# Varying a nanobody against a WXG100 family protein from Nocardioides

The target is a WXG100 family type VII secretion target from Nocardioides, and the sequence used may be only one domain of it. The binder is a nanobody of 120 residues. Both chains are numbered sequentially as shown here, not by an antibody numbering scheme.

Target sequence: MSHPSEFGHGDGVLHRAADLVSDARRDLAAQARTLDAQVAGVRGRWGGAGAAAFFRLHQAWTEQQEAVTGALDGLSSALVETERDNTGVDEEAGTFLADLIARLGAVRA

Starting binder sequence: EVQLVESGGGLVQAGGSLRLSCAASGFIFRLNMMTWYRQAPGKEREWVAAIFPTGVTGYADSVKGRFTISRDNSKNTVYLQMNSLKPEDTAVYYCNVLLPDEDGEVVDYWGQGTQVTVSS

Folding the sequences together gives this model.
């Protein structure tokens, strides 16, 4: 039996990773825009400390999502540029990507 | 078409509990914030609780600690567990979602409401 998939062929693996990152970034950004619009639509309707706390949590979440999407843009570009023969995914980038994908999977649920 | 159908209301004695359900259809439930409101006779409709797609929740001060909002994305259903009910909780309870229209502006969708009556 042969195992062609065992070749150390890196062709397109970083592009496929970059595509997954880009798709996750697009989905996350769309969710953030929708939630922003929903929260904006309820301002003025909800009062009290509970509403204020909820709006602060939403603001913190939004700020974190902006940082994540910015990092995803940078990572996606770097993966494509890195895939050519001078690259191999370095261990740090691979670890960051794996961790980020796991976190993004949790947000999608 | 968007539909929200509340159920679980009724008459209960003060100190009692009720669980409201809202079955949703016509939109992608798991991606949207869901909200409960209530309207007592002669009063304006007021916010009760909200839950994000992520499960983060918020409550009006008057119900915090007594009510719990939750969701089951597999059933497209949002719940309101109401404990330690008081006569002032008597109201019609409405499920709500705000959805973006084609221009990006959000539009309210409401259920028909379910009556909760708390006797003293």

The starting nanobody sits across helical residues of the target and the loop around Arg45, Trp46, Gly47 and Gly48. From CDR1, Asn32 hydrogen-bonds to target Gln38, Met33 makes a backbone hydrogen bond to the same residue, and Thr35 packs against Trp46. In CDR2, Phe52 lies among Leu35, Val39, Phe54 and His58, while Ala50 meets Trp46 and Phe54. In CDR3, Leu98 makes a backbone hydrogen bond to Gln38, Val106 touches Ala37, and Asp108 forms a salt bridge with Arg45. Framework residues Tyr37, Trp47 and Asp61 complete the contact surface.

Structures and binding effects alike are computed, the effects by scoring modelled interfaces, and nothing here has been measured. Each variant is compared with the template, the best design so far, and replaces it only if predicted to be better.

Variant 1. F52S + Y59T changes two CDR2 positions. In the template, Phe52 packs against target Leu35, Val39, Phe54 and His58, while Tyr59 only grazes Gly50 and Ala51. The pair is predicted to be strongly deleterious, so the template stays as it was. The model gives no trustworthy placement for either new side chain. A likely factor is that serine is too small and polar to replace phenylalanine on a largely nonpolar patch, though the two substitutions were not separated.

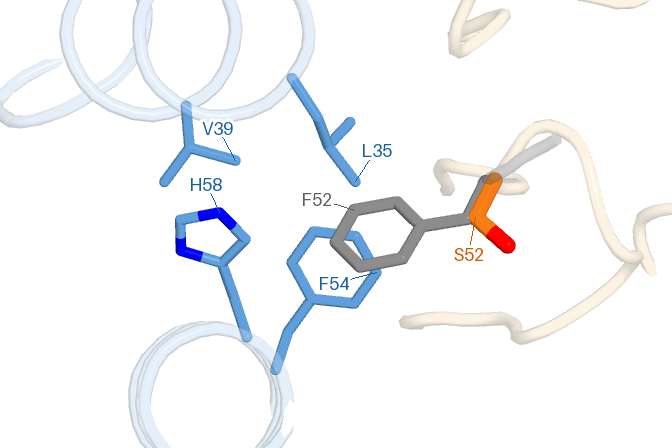
F52S, with the old side chain in gray, the new one in orange and target residues Leu35, Val39, Phe54 and His58 in blue. Each close-up shows one of several predicted models, with close polar atoms joined by dashes; the text goes by what most predictions agree on, which may be fewer bonds.

Variant 2. M33L + T54Y joins a CDR1 substitution to a CDR2 one. Met33 makes a backbone hydrogen bond to target Gln38 and packs on Gln38, Trp46 and Phe54; Thr54 has only slight contact with Trp61. Predicted binding is improved, and both substitutions enter the template. Leu33 keeps the backbone bond and the contacts with Gln38 and Phe54 but loses Trp46, while Tyr54 now packs on Leu35 and Trp61. The larger aromatic side chain may account for some of the gain, but the pair cannot be divided here.

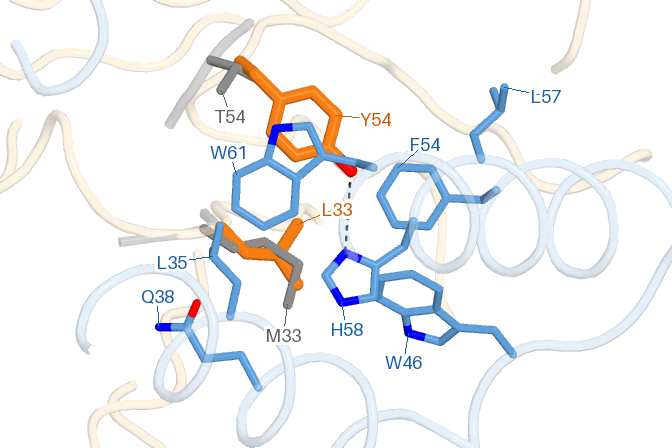
M33L and T54Y near target residues Gln38, Trp46, Phe54, Leu35 and Trp61.

Variant 3. V56L enlarges a nonpolar CDR2 side chain. Val56 packs against target Leu57. The substitution is computed to be favorable and is carried forward. Leu56 still packs on Leu57, and elsewhere Leu33 gives up its contact with Phe54. The contact list therefore shows no obvious source for the gain; a modest increase in nonpolar surface from the longer side chain is one possibility.

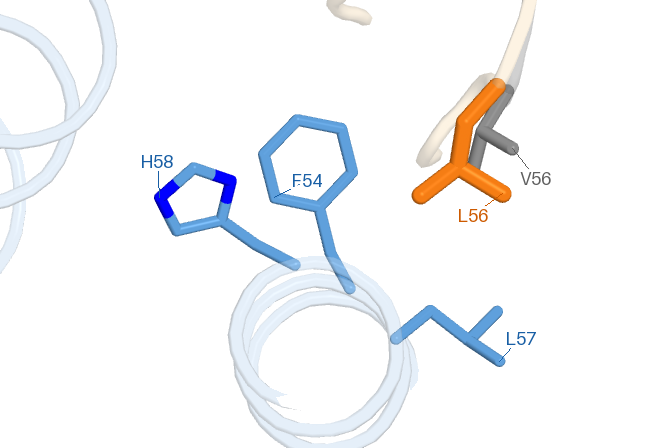
V56L beside target residues Phe54, Leu57 and His58.

Variant 4. L33Y + P53H alters CDR1 and CDR2 together. Leu33 packs on target Gln38 and bonds to it through its backbone, while Pro53 rests against Leu35. The variant is predicted to destabilize the complex severely, and the template is retained. Neither new residue has a reliable modelled position, so contacts cannot explain the loss. Tyrosine's extra bulk at position 33 may be hard to fit, but histidine could equally be at fault.

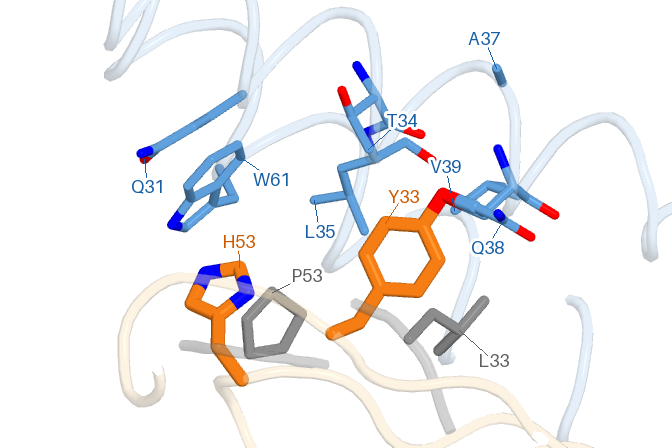
L33Y and P53H, with target residues Gln38, Val39 and Leu35 among those drawn.

Variant 5. L31S + F52L trades a leucine for a serine in CDR1 and a phenylalanine for a leucine in CDR2. Leu31 lies only at the fringe of target Gln31 and Leu35; Phe52 currently packs on Val39, Phe54 and His58. The pair is predicted to be beneficial, and both changes join the template. Ser31 remains peripheral, near Leu35 and Gln38. Leu52 holds all three of the earlier contacts and adds Leu35, while Asn32 now packs on Gln38 and Leu56 reaches His58. Tyr37 loses its packing on Trp46. Leucine seems to suit this nonpolar patch, although the credit is formally shared.

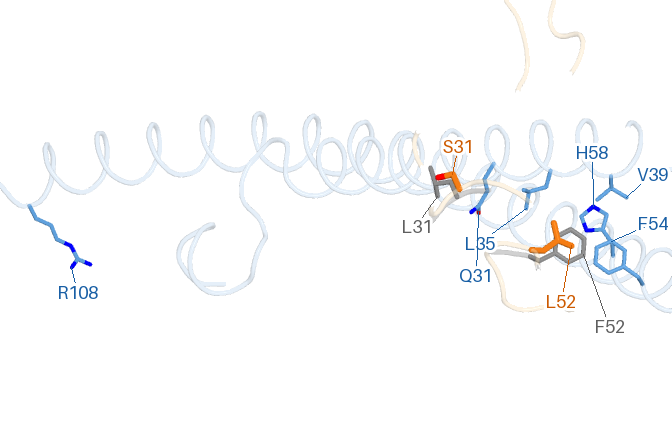
L31S and F52L near target residues Leu35, Val39, Phe54 and His58.

Variant 6. D108G removes a charged side chain from CDR3. Asp108 forms a salt bridge with target Arg45. Predicted binding is reduced, and the substitution is not kept. Gly108 has only marginal contact with Arg45. Other contacts shift too: Leu33 gains Val39, Tyr37 gains packing on Arg45 and Trp47 gains Val42, but Thr35 loses Trp46, Tyr37 loses its hydrogen bond to Trp46, and Trp47 loses Gly50. The simplest inference is that losing the opposite charge beside Arg45 costs more than these gains return.

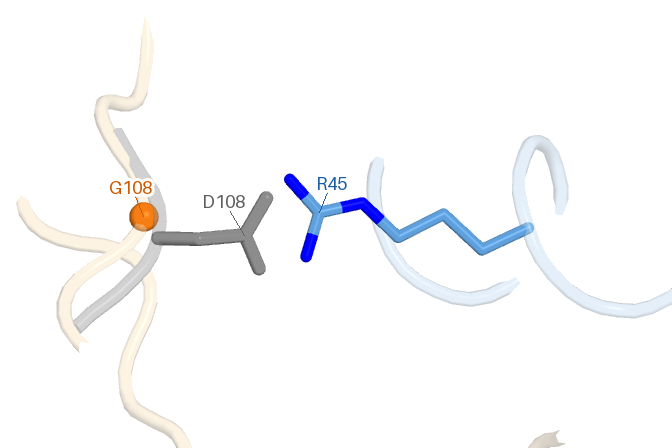
D108G facing target residue Arg45.

Variant 7. L33Q puts a polar side chain at a CDR1 position where leucine packs on target Gln38 and makes a backbone hydrogen bond to it. This is computed to be highly unfavorable, and Leu33 stays in the template. The result comes despite a richer local contact list: Gln33 keeps the backbone bond, adds a side-chain hydrogen bond to the backbone of Gln38, and packs on Gln38 and Val39. Nearby, Thr35 and Tyr37 lose their contacts with Trp46. The cost of burying a polar side chain may outweigh the added bond.

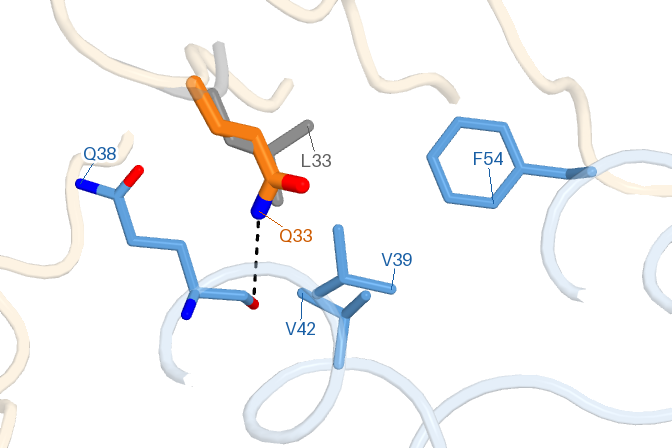
L33Q near target residues Gln38, Val39, Val42 and Phe54.

Variant 8. P53E + L98Y pairs a CDR2 substitution with a CDR3 one. Pro53 packs on target Leu35; Leu98 packs on Gln38, Gly41 and Val42 and makes a backbone hydrogen bond to Gln38. The pair is predicted to be deleterious, so the template does not change. Tyr98 keeps every one of those contacts, adds packing on Arg45 and gains a side-chain hydrogen bond to the backbone of Gly41. Glu53, however, loses Leu35 and merely skims Gln31. A charged residue is a poor replacement beside a leucine, which may contribute, but the two effects remain entangled.

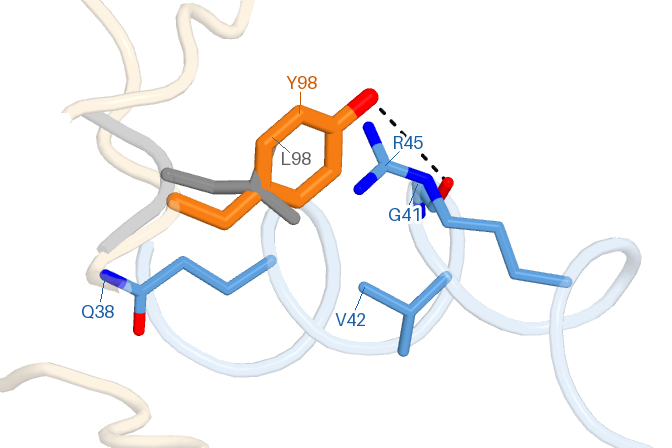
L98Y near target residues Gln38, Gly41, Val42 and Arg45.

Variant 9. L33I exchanges one nonpolar residue for another of the same size. Leu33 packs on target Gln38 and also holds it with a backbone hydrogen bond. The substitution is predicted to destabilize the complex by a large margin, and it is set aside. Ile33 still packs on Gln38, but the backbone bond is gone. Asn32 also loses its packing on Gln38, Trp47 its contact with Gly50, and Leu52 its contact with Val39. Since size and polarity barely change, the different branching of the side chain is the likeliest cause.

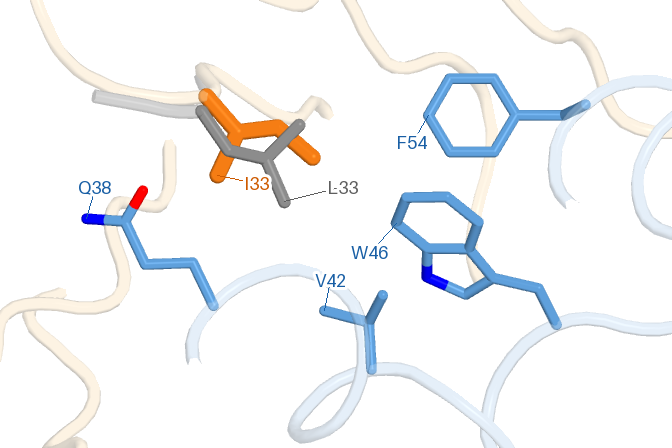
L33I near target residues Gln38, Val42, Trp46 and Phe54.

Variant 10. L52R + T57P changes two CDR2 residues. Leu52 packs on target Leu35, Val39, Phe54 and His58, whereas Thr57 has little more than a passing contact with Phe54. Predicted binding is much reduced, and the template survives intact. The model does not place either new side chain with confidence. A positive charge is a plausible misfit against Leu35, Val39 and Phe54, but the proline may also contribute.

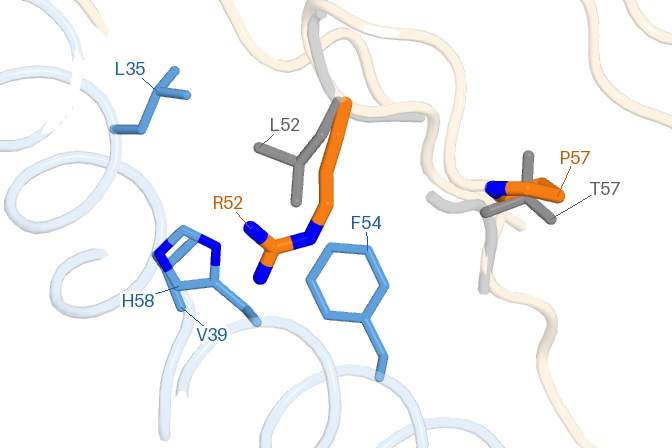
L52R and T57P near target residues Leu35, Val39, Phe54 and His58.

Variant 11. Y54V replaces an aromatic CDR2 side chain with a small aliphatic one. Tyr54 packs on target Leu35 and Trp61 and hydrogen-bonds to His58. The change is computed to be unfavorable, so Tyr54 is retained. Val54 keeps only Trp61. Leu52 also loses Val39 and His58, and Leu56 loses His58. Valine is probably too small to span the same surface, and it has no hydroxyl group to replace the lost hydrogen bond.

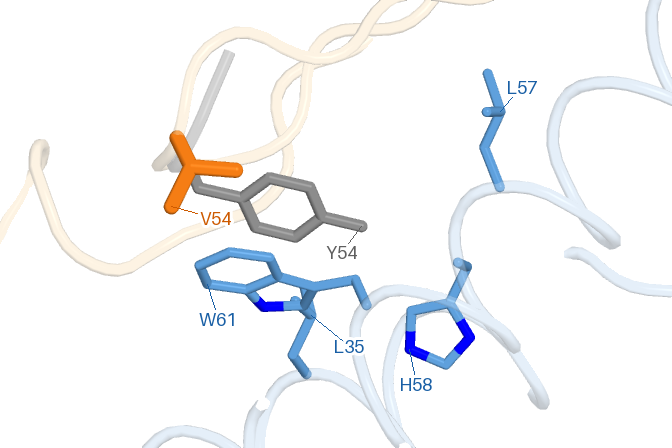
Y54V near target residues Leu35, Leu57, His58 and Trp61.

Variant 12. Y54K + D108G combines a new CDR2 substitution with the CDR3 change seen in variant 6. Tyr54 contacts Leu35, Trp61 and His58 on the target; Asp108 pairs with Arg45. Together they are predicted to be severely deleterious, and neither is adopted. No dependable placement emerges for Lys54 or Gly108. D108G alone gave a smaller predicted loss, which suggests that lysine adds harm, perhaps because its charge suits Leu35 and Trp61 poorly.

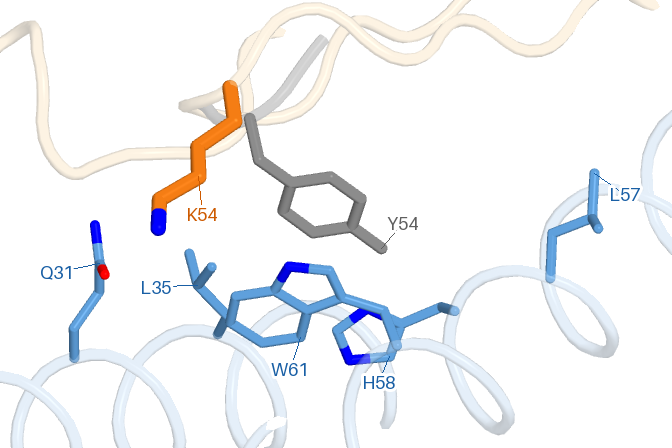
Y54K near target residues Leu35, His58 and Trp61.

Variant 13. L56I keeps a CDR2 side chain nonpolar and equal in size but changes its branching. Leu56 packs on target Phe54, Leu57 and His58. The substitution is predicted to be deleterious, and leucine remains in the template. Ile56 retains Phe54 and Leu57 but no longer reaches His58, and Leu52 loses Val39. Shape, rather than polarity, is the probable reason.

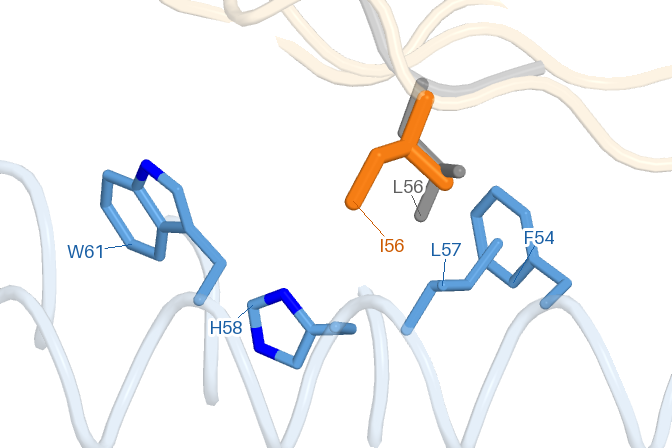
L56I near target residues Phe54, Leu57, His58 and Trp61.

Variant 14. L52P + L99S touches CDR2 and CDR3. Leu52 covers target Leu35, Val39, Phe54 and His58, while Leu99 sits at the margin near Gln38. The pair is predicted to destabilize the complex strongly and is dropped. Neither replacement is positioned reliably. Proline's smaller, more rigid side chain may be unable to cover the patch that leucine fills, though L99S cannot be ruled out as a contributor.

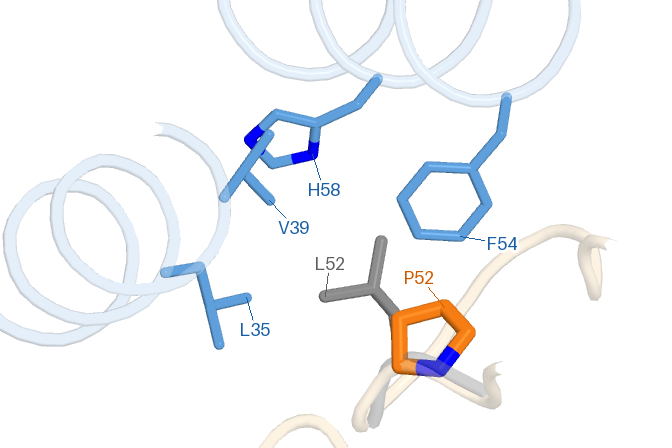
L52P near target residues Leu35, Val39, Phe54 and His58.

Variant 15. L52Y tests a larger, aromatic side chain on its own at the CDR2 position that packs on target Leu35, Val39, Phe54 and His58. Predicted binding is sharply reduced, and the template keeps Leu52. Tyr52 has no well-supported placement, so there are no new contacts to interpret. Its added bulk and polar hydroxyl are both possible obstacles at this largely nonpolar site.

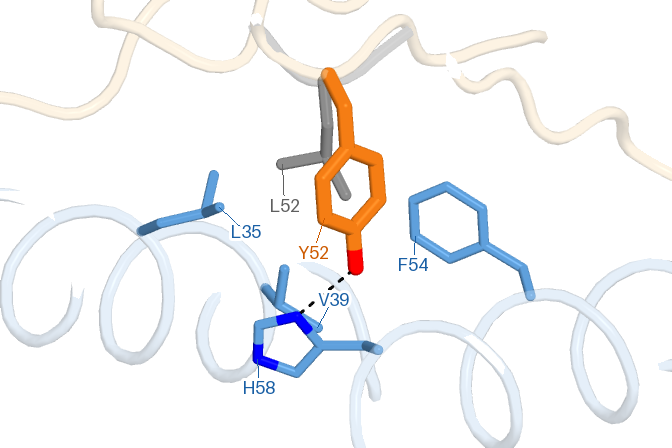
L52Y near target residues Leu35, Val39, Phe54 and His58.

Variant 16. S31A removes a hydroxyl group from CDR1. Ser31 has only faint contact with target Leu35 and Gln38. The substitution is predicted to be neutral, and the template keeps serine. Ala31 stays close to Leu35 alone. With so little contact in either case, a small effect is unsurprising.

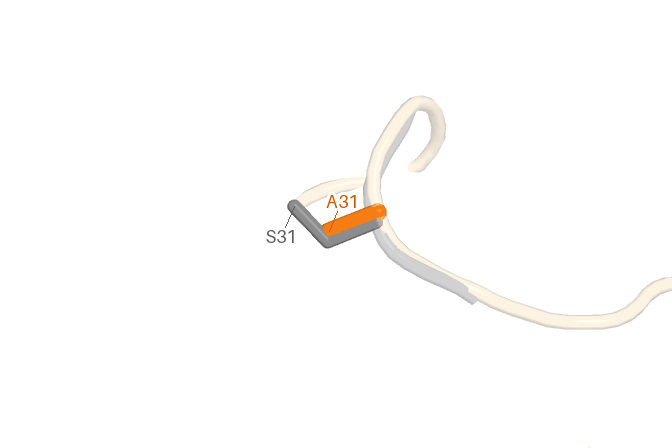
S31A in CDR1, where no target residue is close enough to be drawn.

Variant 17. P53L introduces a larger, more flexible nonpolar side chain in CDR2. Pro53 packs on target Leu35. The substitution is computed to be unfavorable, and proline stays. Leu53 keeps Leu35 and adds Gln31, and Leu33 gains Trp46, but Leu52 loses Val39. The contacts do not clearly explain the result; the loss at Leu52 is only a hint.

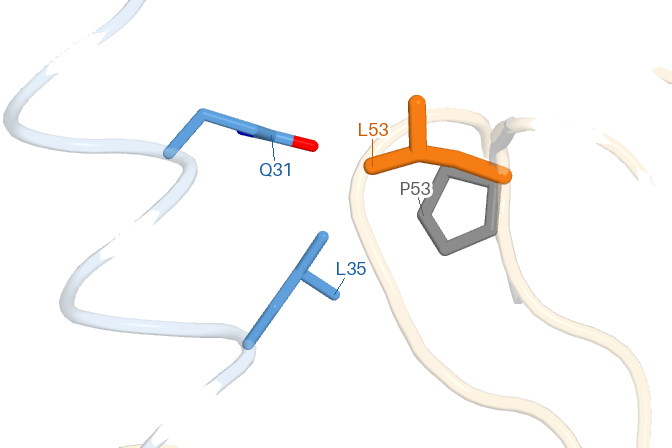
P53L near target residues Gln31 and Leu35.

Variant 18. Y54T puts threonine, the starting residue, back at position 54. Tyr54 packs on target Leu35 and Trp61 and hydrogen-bonds to His58. Predicted binding is reduced, so the template keeps tyrosine. Thr54 still touches Trp61 but loses Leu35 and the bond to His58, and Leu52 loses Val39. The smaller side chain, without an aromatic ring, probably covers too little of this surface.

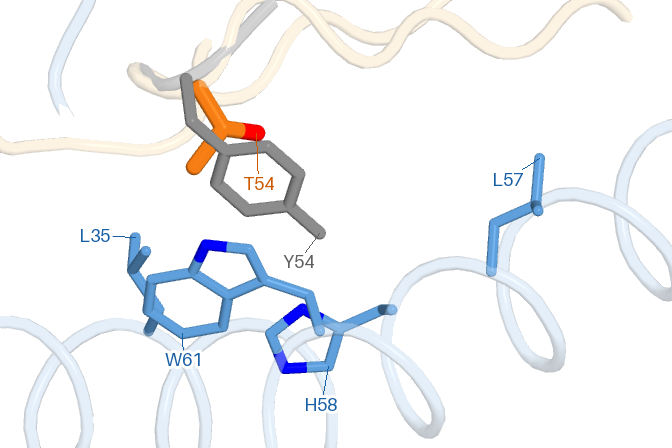
Y54T near target residues Leu35, Leu57, His58 and Trp61.

The best design is therefore the template set by variant 5, which differs from the start by L31S, M33L, F52L, T54Y and V56L. Its predicted binding is far better than that of the starting design, with moderate confidence in the modelled interface.

Final binder sequence: EVQLVESGGGLVQAGGSLRLSCAASGFIFRSNLMTWYRQAPGKEREWVAAILPYGLTGYADSVKGRFTISRDNSKNTVYLQMNSLKPEDTAVYYCNVLLPDEDGEVVDYWGQGTQVTVSS

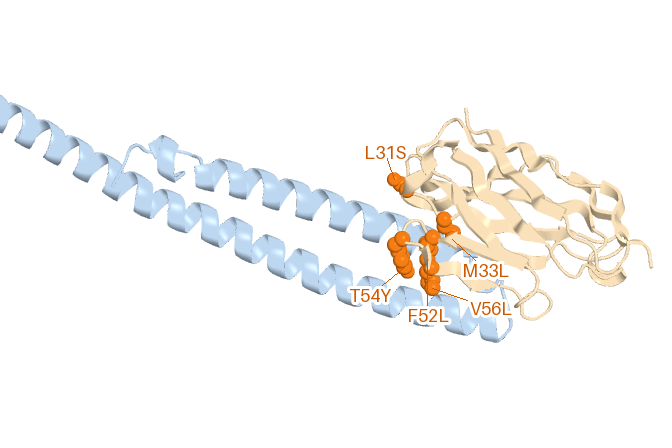
The whole final complex, with the target in pale blue, the binder in pale orange and the side chains that differ from the start as orange spheres.

What does this target want from a binder? The predictions favor a closely fitted nonpolar center in CDR2. At position 52, leucine is preferred over tyrosine beside target Leu35, Val39, Phe54 and His58; serine, arginine and proline also fared badly there, though each came with a second change. At position 56, leucine is favored over both valine and isoleucine, so shape matters as well as nonpolar character.

Position 54 favors tyrosine, which reaches Leu35, Trp61 and His58. Valine and threonine are both predicted to be worse, and lysine looks unpromising, although it was tried only alongside D108G. Proline is favored over leucine at 53, while histidine and glutamate there were tested only in pairs.

In CDR1, position 33 favors leucine against Gln38. Glutamine and isoleucine are strongly disfavored, showing that neither an extra hydrogen bond nor nonpolar character alone is enough. Tyrosine also failed there, but in a pair. Position 31 tolerates serine or alanine equally. In CDR3, a negative charge at 108 is favored opposite Arg45, while L98Y remains unresolved because it was paired with P53E.

Thr35, Tyr37, Trp47, Ala50, Asp61 and Val106 also touch the target but were never varied, so their importance is inferred from modelled contacts alone. Overall, the predictions favor preserving the CDR2 packing and the charge pair with Arg45, and avoiding polar or poorly shaped replacements at the center, even when they appear to add contacts.